# Mutational analysis of a minibinder against an ArnR1-like winged helix-turn-helix protein

The target is an ArnR1-like winged helix-turn-helix domain-containing protein from a Candidatus Verstraetearchaeota archaeon.

Target sequence: MLEVRNKHRGDSQKMSEEKLSETELAILDALRKGMTSRGDISKHVMKIVAKSRQYGGSAALRGFAIVFGDSLESLVKKGILEKKGGIFGEKYSLTDKGKEIVARYEEELNKLKAD

Starting binder sequence: DDEEIEFFEEEYDEEDAKSFEEFLKSLDSENFEGLLEFAELVQKVRVRKLEEHGNVSEEFVERLDRFLDVVLYFYINGEKEKALRLFKALEKLQ

This is the structural model for those sequences.
Amino acid sequence: MLEVRNKHRGDSQKMSEEKLSETELAILDALRKGMTSRGDISKHVMKIVAKSRQYGGSAALRGFAIVFGDSLESLVKKGILEKKGGIFGEKYSLTDKGKEIVARYEEELNKLKAD
Amino acid sequence: DDEEIEFFEEEYDEEDAKSFEEFLKSLDSENFEGLLEFAELVQKVRVRKLEEHGNVSEEFVERLDRFLDVVLYFYINGEKEKALRLFKALEKLQ
Repeated sequence: MLEVRNKHRGDSQKMSEEKLSETELAILDALRKGMTSRGDISKHVMKIVAKSRQYGGSAALRGFAIVFGDSLESLVKKGILEKKGGIFGEKYSLTDKGKEIVARYEEELNKLKAD
Repeated sequence: DDEEIEFFEEEYDEEDAKSFEEFLKSLDSENFEGLLEFAELVQKVRVRKLEEHGNVSEEFVERLDRFLDVVLYFYINGEKEKALRLFKALEKLQ
């Protein structure tokens, strides 16, 4: 395992494949569909996660709030998303790195169903 | 404060809570974002309380989680002042 990672450039790209959570993928799906605000993105992501996990009650909402916030920040720190402040609030967009990741994960992203 | 907590728990209606997911799906993005900000704060307090308590019984966790359900229930139903009062009472709970 370790030797394969080192020999096949087991850097952040390999880690991204193994560490992209359902929530992170759902965020990317929102962005590739043109959503830019935290509100639009979070509502889209909630629909995906709630459907796959049959969310219910306040415990699920509380857990989602933490996981969503952490996932969004993680994607910004990894350079996959960029955050811009404006007069009307923060907006998010895919970086060039983010667009490459979205293209690579297209099949997984297409399996997500927010309705 | 324990007495205030018990009073608000009596007003909590579990059957209304069953429509929770449908209500969340109906919220516009701005209101949904506001609700998530409050839910995040509530969850951080839950984590802190469990860490401070040390030896956590299942009964304590169940009571804490029911209390948090009541807080979010009142917040969602437009009784935000009541929800915030209950939330502040939680910080005193041992």

All structures and outcomes described here are computed, and none has been measured.

## Step 1: L72R

Variant L72R is predicted to lower affinity relative to the starting design, which serves as the template until a variant surpasses it. Binder Leu72, in helix 4, packs against target Ser58 and Arg62, whereas the mutant cannot be placed reliably on the target. A positive charge beside Arg62 plausibly replaces useful packing with repulsion.

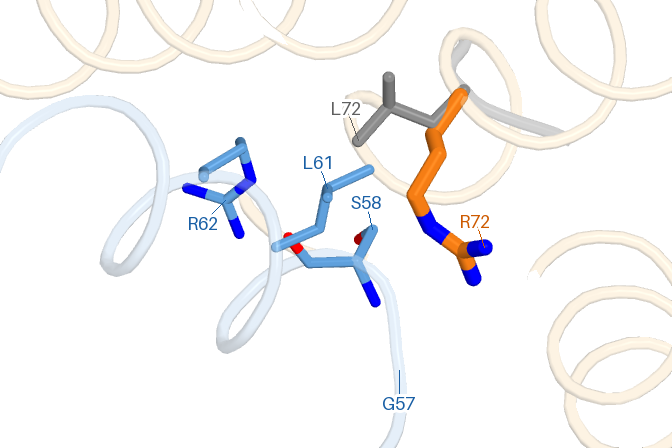
L72R overlaid on the template's pose near target Ser58 and Arg62, with the old side chain gray, the new one orange and target residues blue. Each close-up shows one of several predicted models, with close polar atoms joined by dashes; the discussion ignores those that don't recur across predictions.

## Step 2: S29L+R46D

The S29L+R46D mutant should bind less avidly than the template. In binder helix 3, Ser29 lies against target Gly39 and Asp40 and hydrogen-bonds to the latter, a bond leucine cannot make. R46D removes a positive charge near target Arg62, which looks favorable in principle, but the variant's binding mode is uncertain and the two effects cannot be separated.

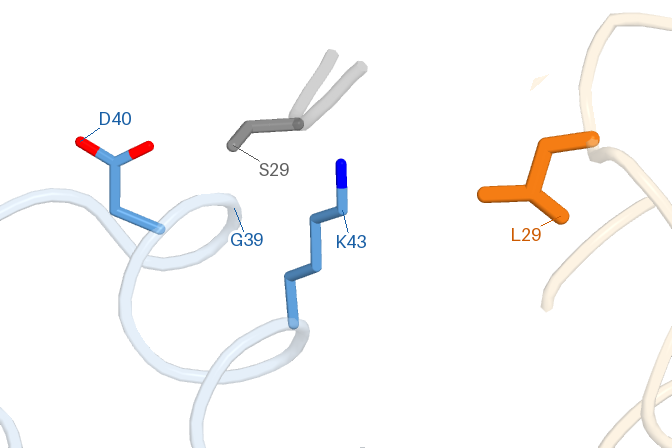
S29L overlaid on the template's pose beside target Gly39, Asp40 and Lys43.

## Step 3: E33F

Carrying E33F, the binder is expected to bind worse than the template. Its Glu33, in helix 3, rests on target Arg38 and Gly39, and no dependable pose emerges with phenylalanine. A bulky, uncharged ring probably suits this polar site less well than a carboxylate.

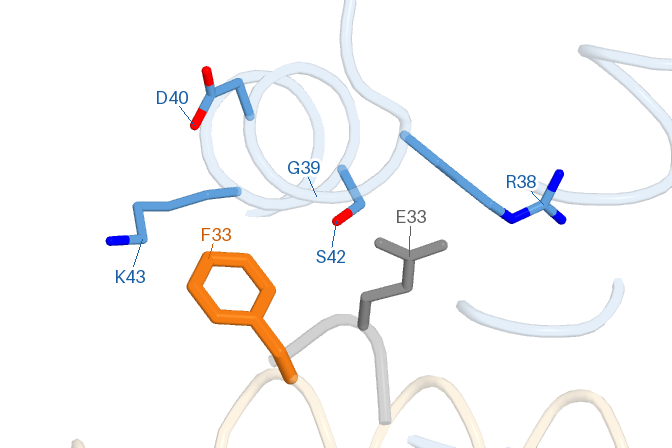
E33F with target residues including Arg38, Gly39 and Asp40.

## Step 4: Q43E+V71A

With Q43E+V71A, predicted affinity rises, and this variant becomes the template. Binder Gln43, in helix 3, hydrogen-bonds to target Arg62 and packs against Arg62 and Ile66. Glutamate preserves the packing and turns the hydrogen bond into a salt bridge, while binder Asp69 gains packing on target Ser58. Binder position 71 makes no persistent contact with either side chain, so the new charge pair is the likelier cause, although it is not tested alone.

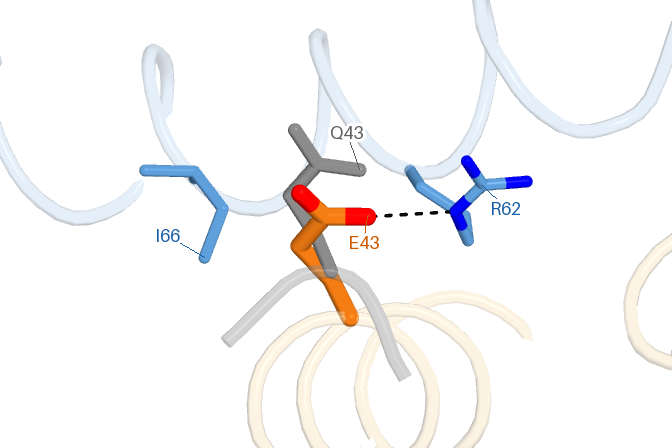
Q43E beside target Arg62 and Ile66.

## Step 5: S29G

Variant S29G is computed to be affinity-lowering. Binder Ser29 packs on target Gly39 and Asp40 and hydrogen-bonds to Asp40, but glycine only grazes these residues and target Lys43. Losing the hydroxyl probably costs something in this setting, and glycine may also loosen helix 3.

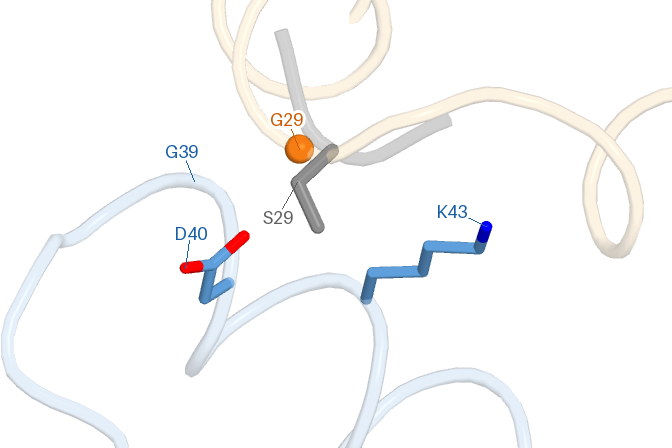
S29G near target Gly39, Asp40 and Lys43.

## Step 6: Y12L+E43M

The Y12L+E43M mutant should bind far less avidly than the template. Binder Tyr12 lies in a loop without lasting target contact, whereas Glu43 forms the salt bridge to target Arg62. Methionine cannot supply that charge, which may explain why the variant has no well-defined pose, though an effect of Y12L on the fold cannot be excluded.

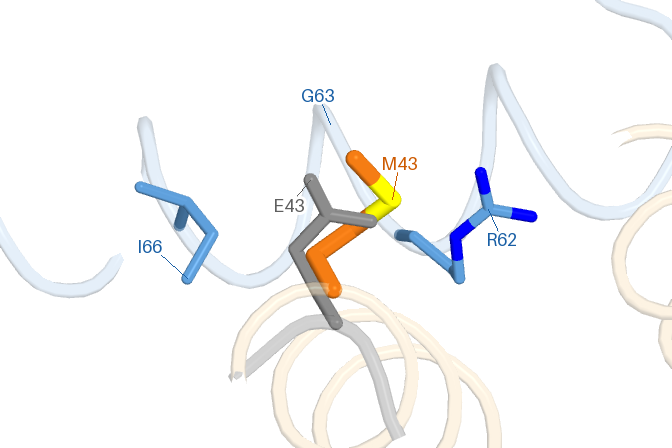
E43M overlaid on the template's pose near target Arg62, Gly63 and Ile66.

## Step 7: F8Y+S29G+E33D

Carrying F8Y+S29G+E33D, the binder is predicted to bind worse, and its placement becomes uncertain. Its Phe8, in helix 1, has no regular target contact. S29G removes the hydroxyl that bonds to target Asp40, and E33D shortens a side chain that packs on target Arg38 and hydrogen-bonds to the Gly39 backbone. Since S29G alone is already unfavorable, the result says little about aspartate at position 33.

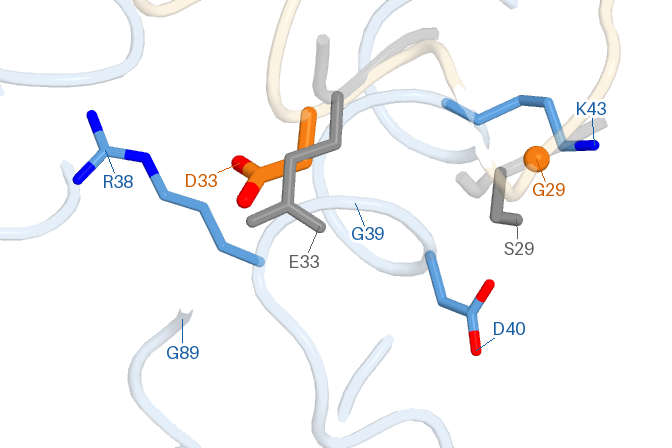
E33D and S29G near target Arg38, Gly39, Asp40 and Lys43.

## Step 8: K25A

When the binder is modified by K25A, its modelled affinity holds steady, and the template is retained. Binder Lys25, in helix 2, packs against target Lys47, while alanine merely brushes target Lys43. Contact between two like-charged side chains apparently offers little net benefit.

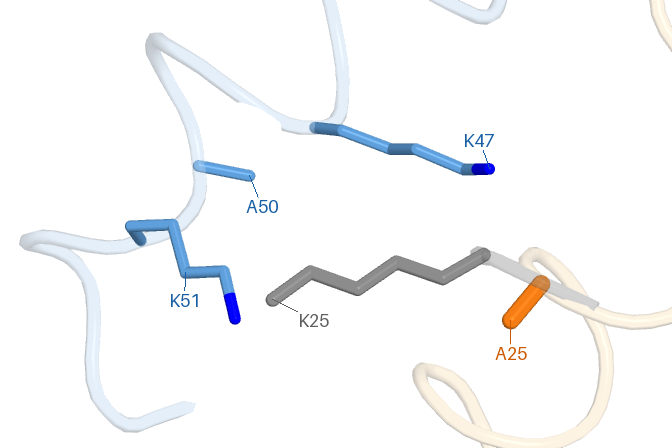
K25A with target Lys47, Ala50 and Lys51.

## Step 9: E43I

Variant E43I is predicted to lower affinity sharply. Binder Glu43 pairs with target Arg62 and packs on Ile66, but the isoleucine variant finds no reliable pose. This single mutation suggests that a hydrophobic group cannot replace a polar partner for Arg62, even with Ile66 nearby. It agrees with the methionine result and with glutamine being workable here.

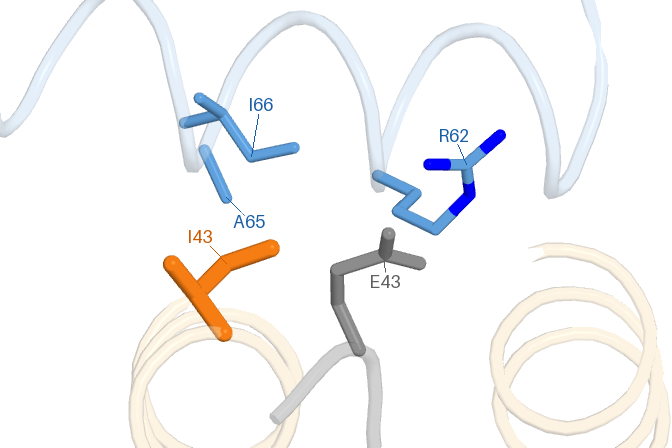
E43I beside target Arg62, Ala65 and Ile66.

## Step 10: E21D+V61I+L90I

The E21D+V61I+L90I mutant should bind much as the template does, and is not adopted. In binder helix 2, Glu21 skims target Ala50 and Lys51, and aspartate skims Gln54 instead. Binder positions 61 and 90 make no sustained target contact before or after. Binder Phe20 gains packing on target Leu61, while Phe32 loses target Phe64 and Asp65 loses its salt bridge to target Arg62. These changes either cancel or matter little.

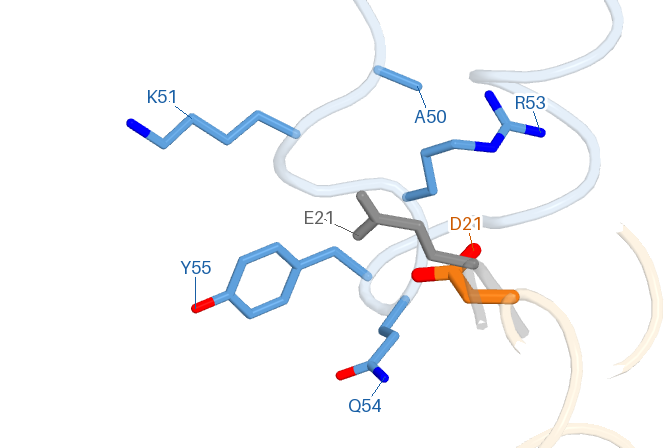
E21D near target Ala50, Lys51, Gln54 and Tyr55.

## Step 11: E21D+L24M

Carrying E21D+L24M, the binder is expected to bind like the template, which remains in place. Its Asp21 loses the faint contact that glutamate has with target Ala50 and Lys51, and Met24 grazes target Lys43 where leucine grazes Met46. Both helix 2 positions are marginal in this pose, which probably explains the tolerance.

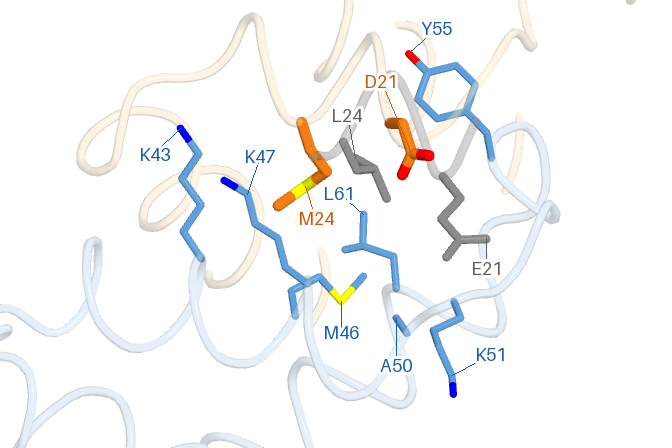
L24M and E21D near target Lys43, Met46, Ala50 and Lys51.

## Step 12: L24F+F32D+E33T

With L24F+F32D+E33T, predicted affinity falls steeply and the pose is no longer dependable. Binder Phe32, in helix 3, covers target Ser42, Lys43, Met46 and Phe64, and aspartate would put a small charged group on this largely nonpolar surface. That is a plausible cause, but the variant also removes the carboxylate beside target Arg38 and enlarges binder residue 24 near target Met46, so no single mutation can be blamed.

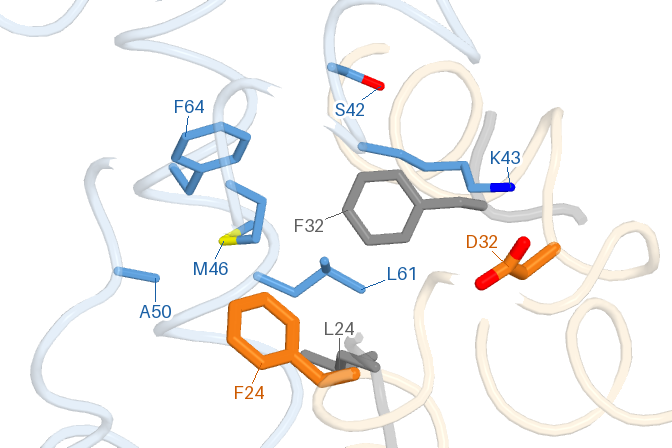
F32D and L24F near target Ser42, Lys43, Met46 and Phe64.

## Step 13: K25T

Variant K25T is computed to be affinity-preserving and is not carried forward. Threonine gives up the packing of binder Lys25 on target Lys47 and only just reaches target Lys43, while binder Asp69 stops packing on target Ser58. As with alanine, the lysine appears dispensable in this template.

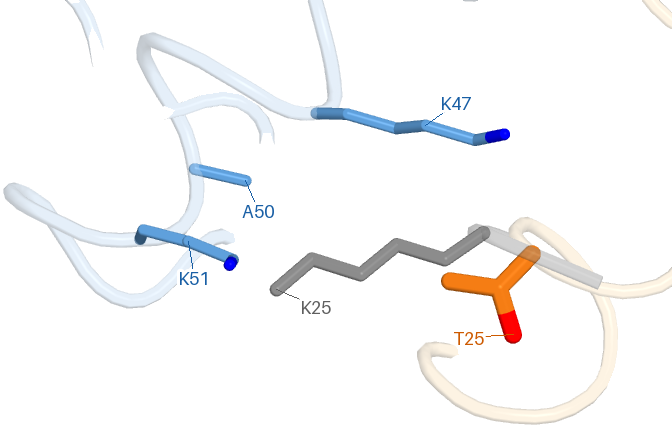
K25T with target Lys47, Ala50 and Lys51.

## Step 14: D69L

The D69L mutant should bind less avidly than the template. Binder Asp69, in helix 4, packs on target Ser58 and hydrogen-bonds to both its side chain and its backbone. A leucine side chain cannot accept hydrogen bonds, and the variant's position on the target is unresolved, suggesting that this polar attachment helps hold helix 4 in place.

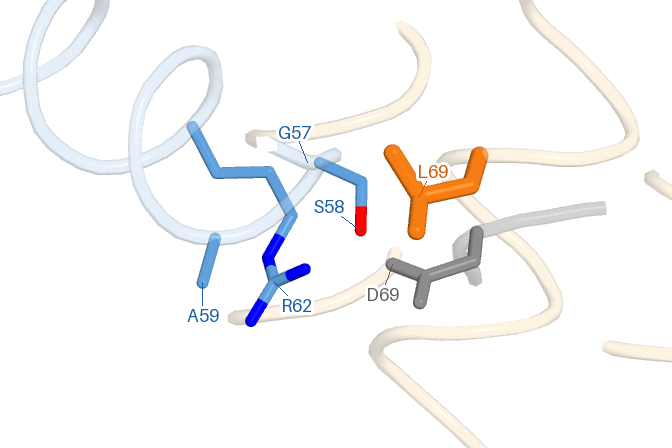
D69L overlaid on the template's pose near target Ser58, Ala59 and Arg62.

## Step 15: E21Q+S29G+L41K

Carrying E21Q+S29G+L41K, the binder is predicted to bind like the template, which is kept. Its Gly29 again lacks the hydrogen bond to target Asp40, and position 41 makes no stable contact as leucine or lysine. Binder Phe20 also loses target Gly57, and Asp65 its salt bridge to target Arg62. However, binder Gln21 now packs on target Tyr55, in place of glutamate's slight contact with Ala50 and Lys51. This may offset S29G, although no variant isolates the effect.

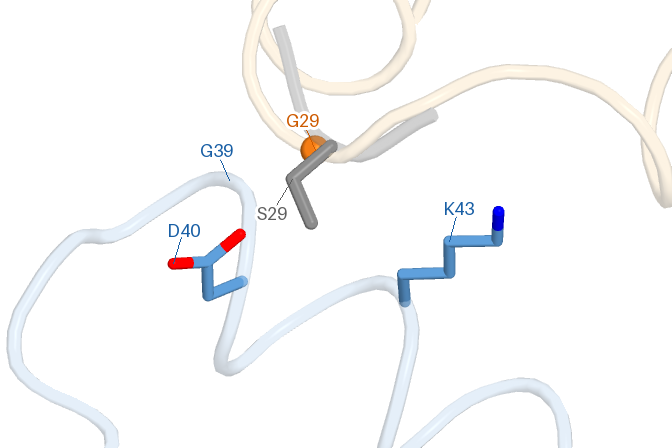
S29G, from the triple mutant, beside target Gly39, Asp40 and Lys43.

## Step 16: E21D+E33D+E37K

With E21D+E33D+E37K, predicted affinity rises greatly, and the variant becomes the template. Binder Asp33 forms a salt bridge with target Arg38, where glutamate packs and hydrogen-bonds to the Gly39 backbone. It also lies near the like-charged target Glu90. One helical turn away, binder Lys37 lightly touches Arg38 and Glu90, whereas Glu37 has no steady contact. Binder Asp21 makes no persistent contact.

The pose shifts as well: binder Asp65 and Leu68 take over packing on target Ser58 from Asp69 and Leu72, and Phe32 leaves target Phe64. An acid and a base on the binder plausibly complement the Arg38 and Glu90 pair better than two acids do. Neither mutation is tested alone, however, and E33D also appears in the unfavorable combination of step 7.

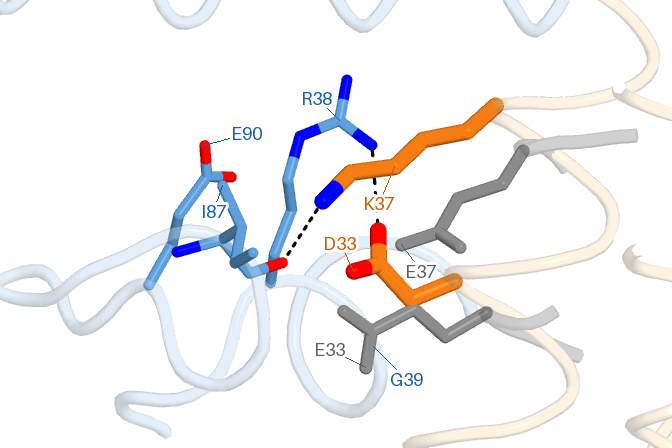
E33D and E37K with target Arg38, Gly39, Ile87 and Glu90.

## Step 17: L35W

Variant L35W is predicted to lower affinity severely. Binder residue 35, in helix 3, packs on target Leu61 as either leucine or tryptophan, so the contacts do not explain the loss. The much larger indole may crowd the interface or the binder's own core.

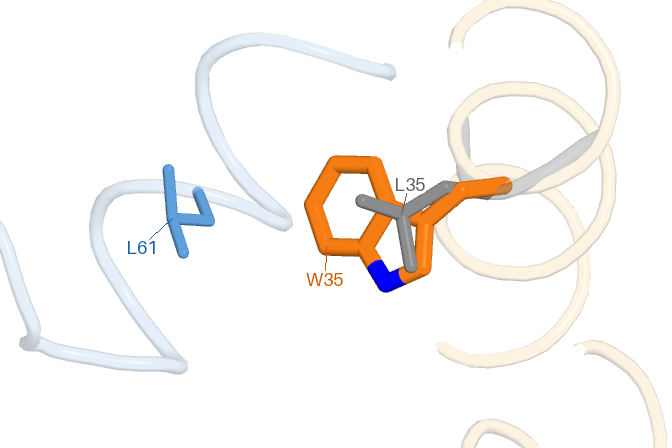
L35W against target Leu61.

## Step 18: F23K

The F23K mutant should bind more avidly than the template, and replaces it. Binder residue 23, in helix 2, has no consistent target contact before or after. Nearby, however, binder Asp21 gains packing on target Tyr55 and hydrogen bonds to the backbone of Tyr55 and Gly56. The benefit therefore seems indirect, perhaps because helix 2 settles differently against this target loop.

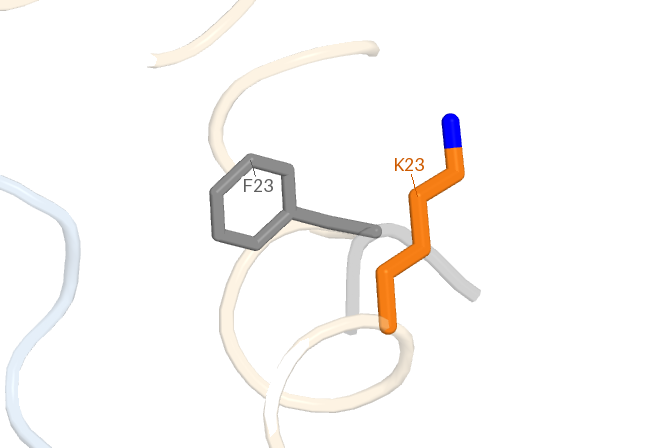
F23K with the previous binder overlaid on the new pose, and no target residue close enough to be drawn.

## Step 19: V45E

Carrying V45E, the binder is expected to bind like the template, which stays unchanged. Its residue 45, in helix 3, makes no lasting target contact as valine or glutamate, so the added charge presumably has no partner there.

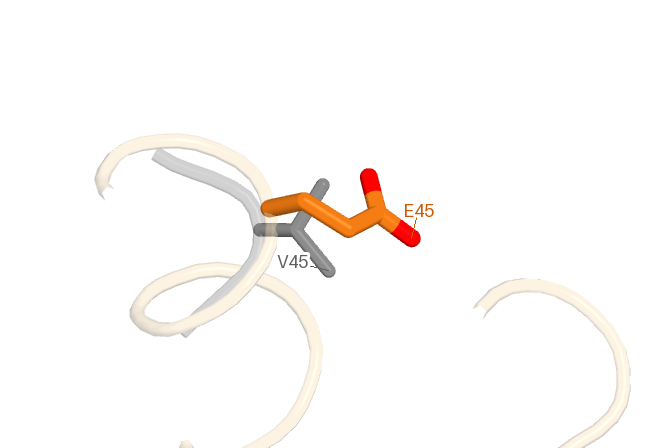
V45E, with no target residue near enough to be drawn.

## The final design and what the target favors

The best design is that of step 18, which carries E21D+F23K+E33D+E37K+Q43E+V71A. It is predicted to bind far better than the starting design, through a confidently modelled interface.

Final binder sequence: DDEEIEFFEEEYDEEDAKSFDEKLKSLDSENFDGLLKFAELVEKVRVRKLEEHGNVSEEFVERLDRFLDVALYFYINGEKEKALRLFKALEKLQ

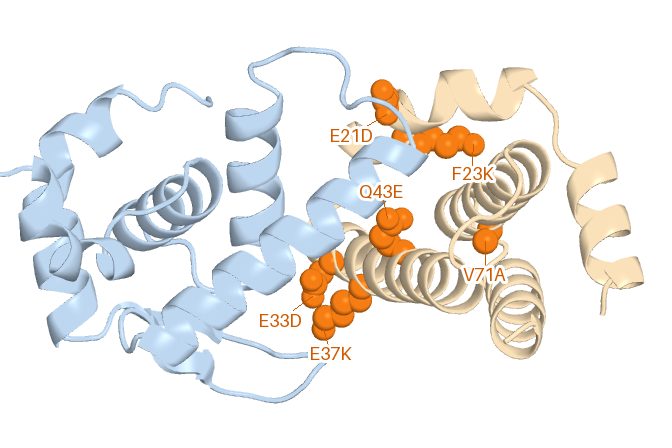
The final complex, with the target pale blue, the binder pale orange and side chains that differ from the start as orange spheres.

The predictions favor a hydrophobic center bordered by matched polar groups. Binder Phe20, Leu24, Leu35, Leu36 and Ala39 surround target Leu61, with Leu36 also reaching Phe64, Ala65 and Phe68, while binder Phe32 covers target Ser42, Lys43 and Met46. Many of these positions are untested, but the results support leucine at 35 and, less directly, an aromatic ring at 32.

Around this center, target Arg62 favors acidic partners, supplied by binder Glu43 and Asp69, with Leu68 and Leu72 packing alongside. Asp69 also hydrogen-bonds to target Ser58. At the other edge, the favored pairing is binder Asp33 with target Arg38 and binder Lys37 with target Glu90, the lysine also bonding to the Ile87 backbone. Binder Ser29 provides a useful but not indispensable hydroxyl for target Asp40. Binder Asp21 engages the backbone of target Tyr55 to Gly57, apparently helped by lysine at 23.

The predictions disfavor hydrophobic replacements at binder positions 33, 43 and 69, arginine at 72 and tryptophan at 35. Positions 25 and 45 tolerate the changes tried, but offer no predicted gain.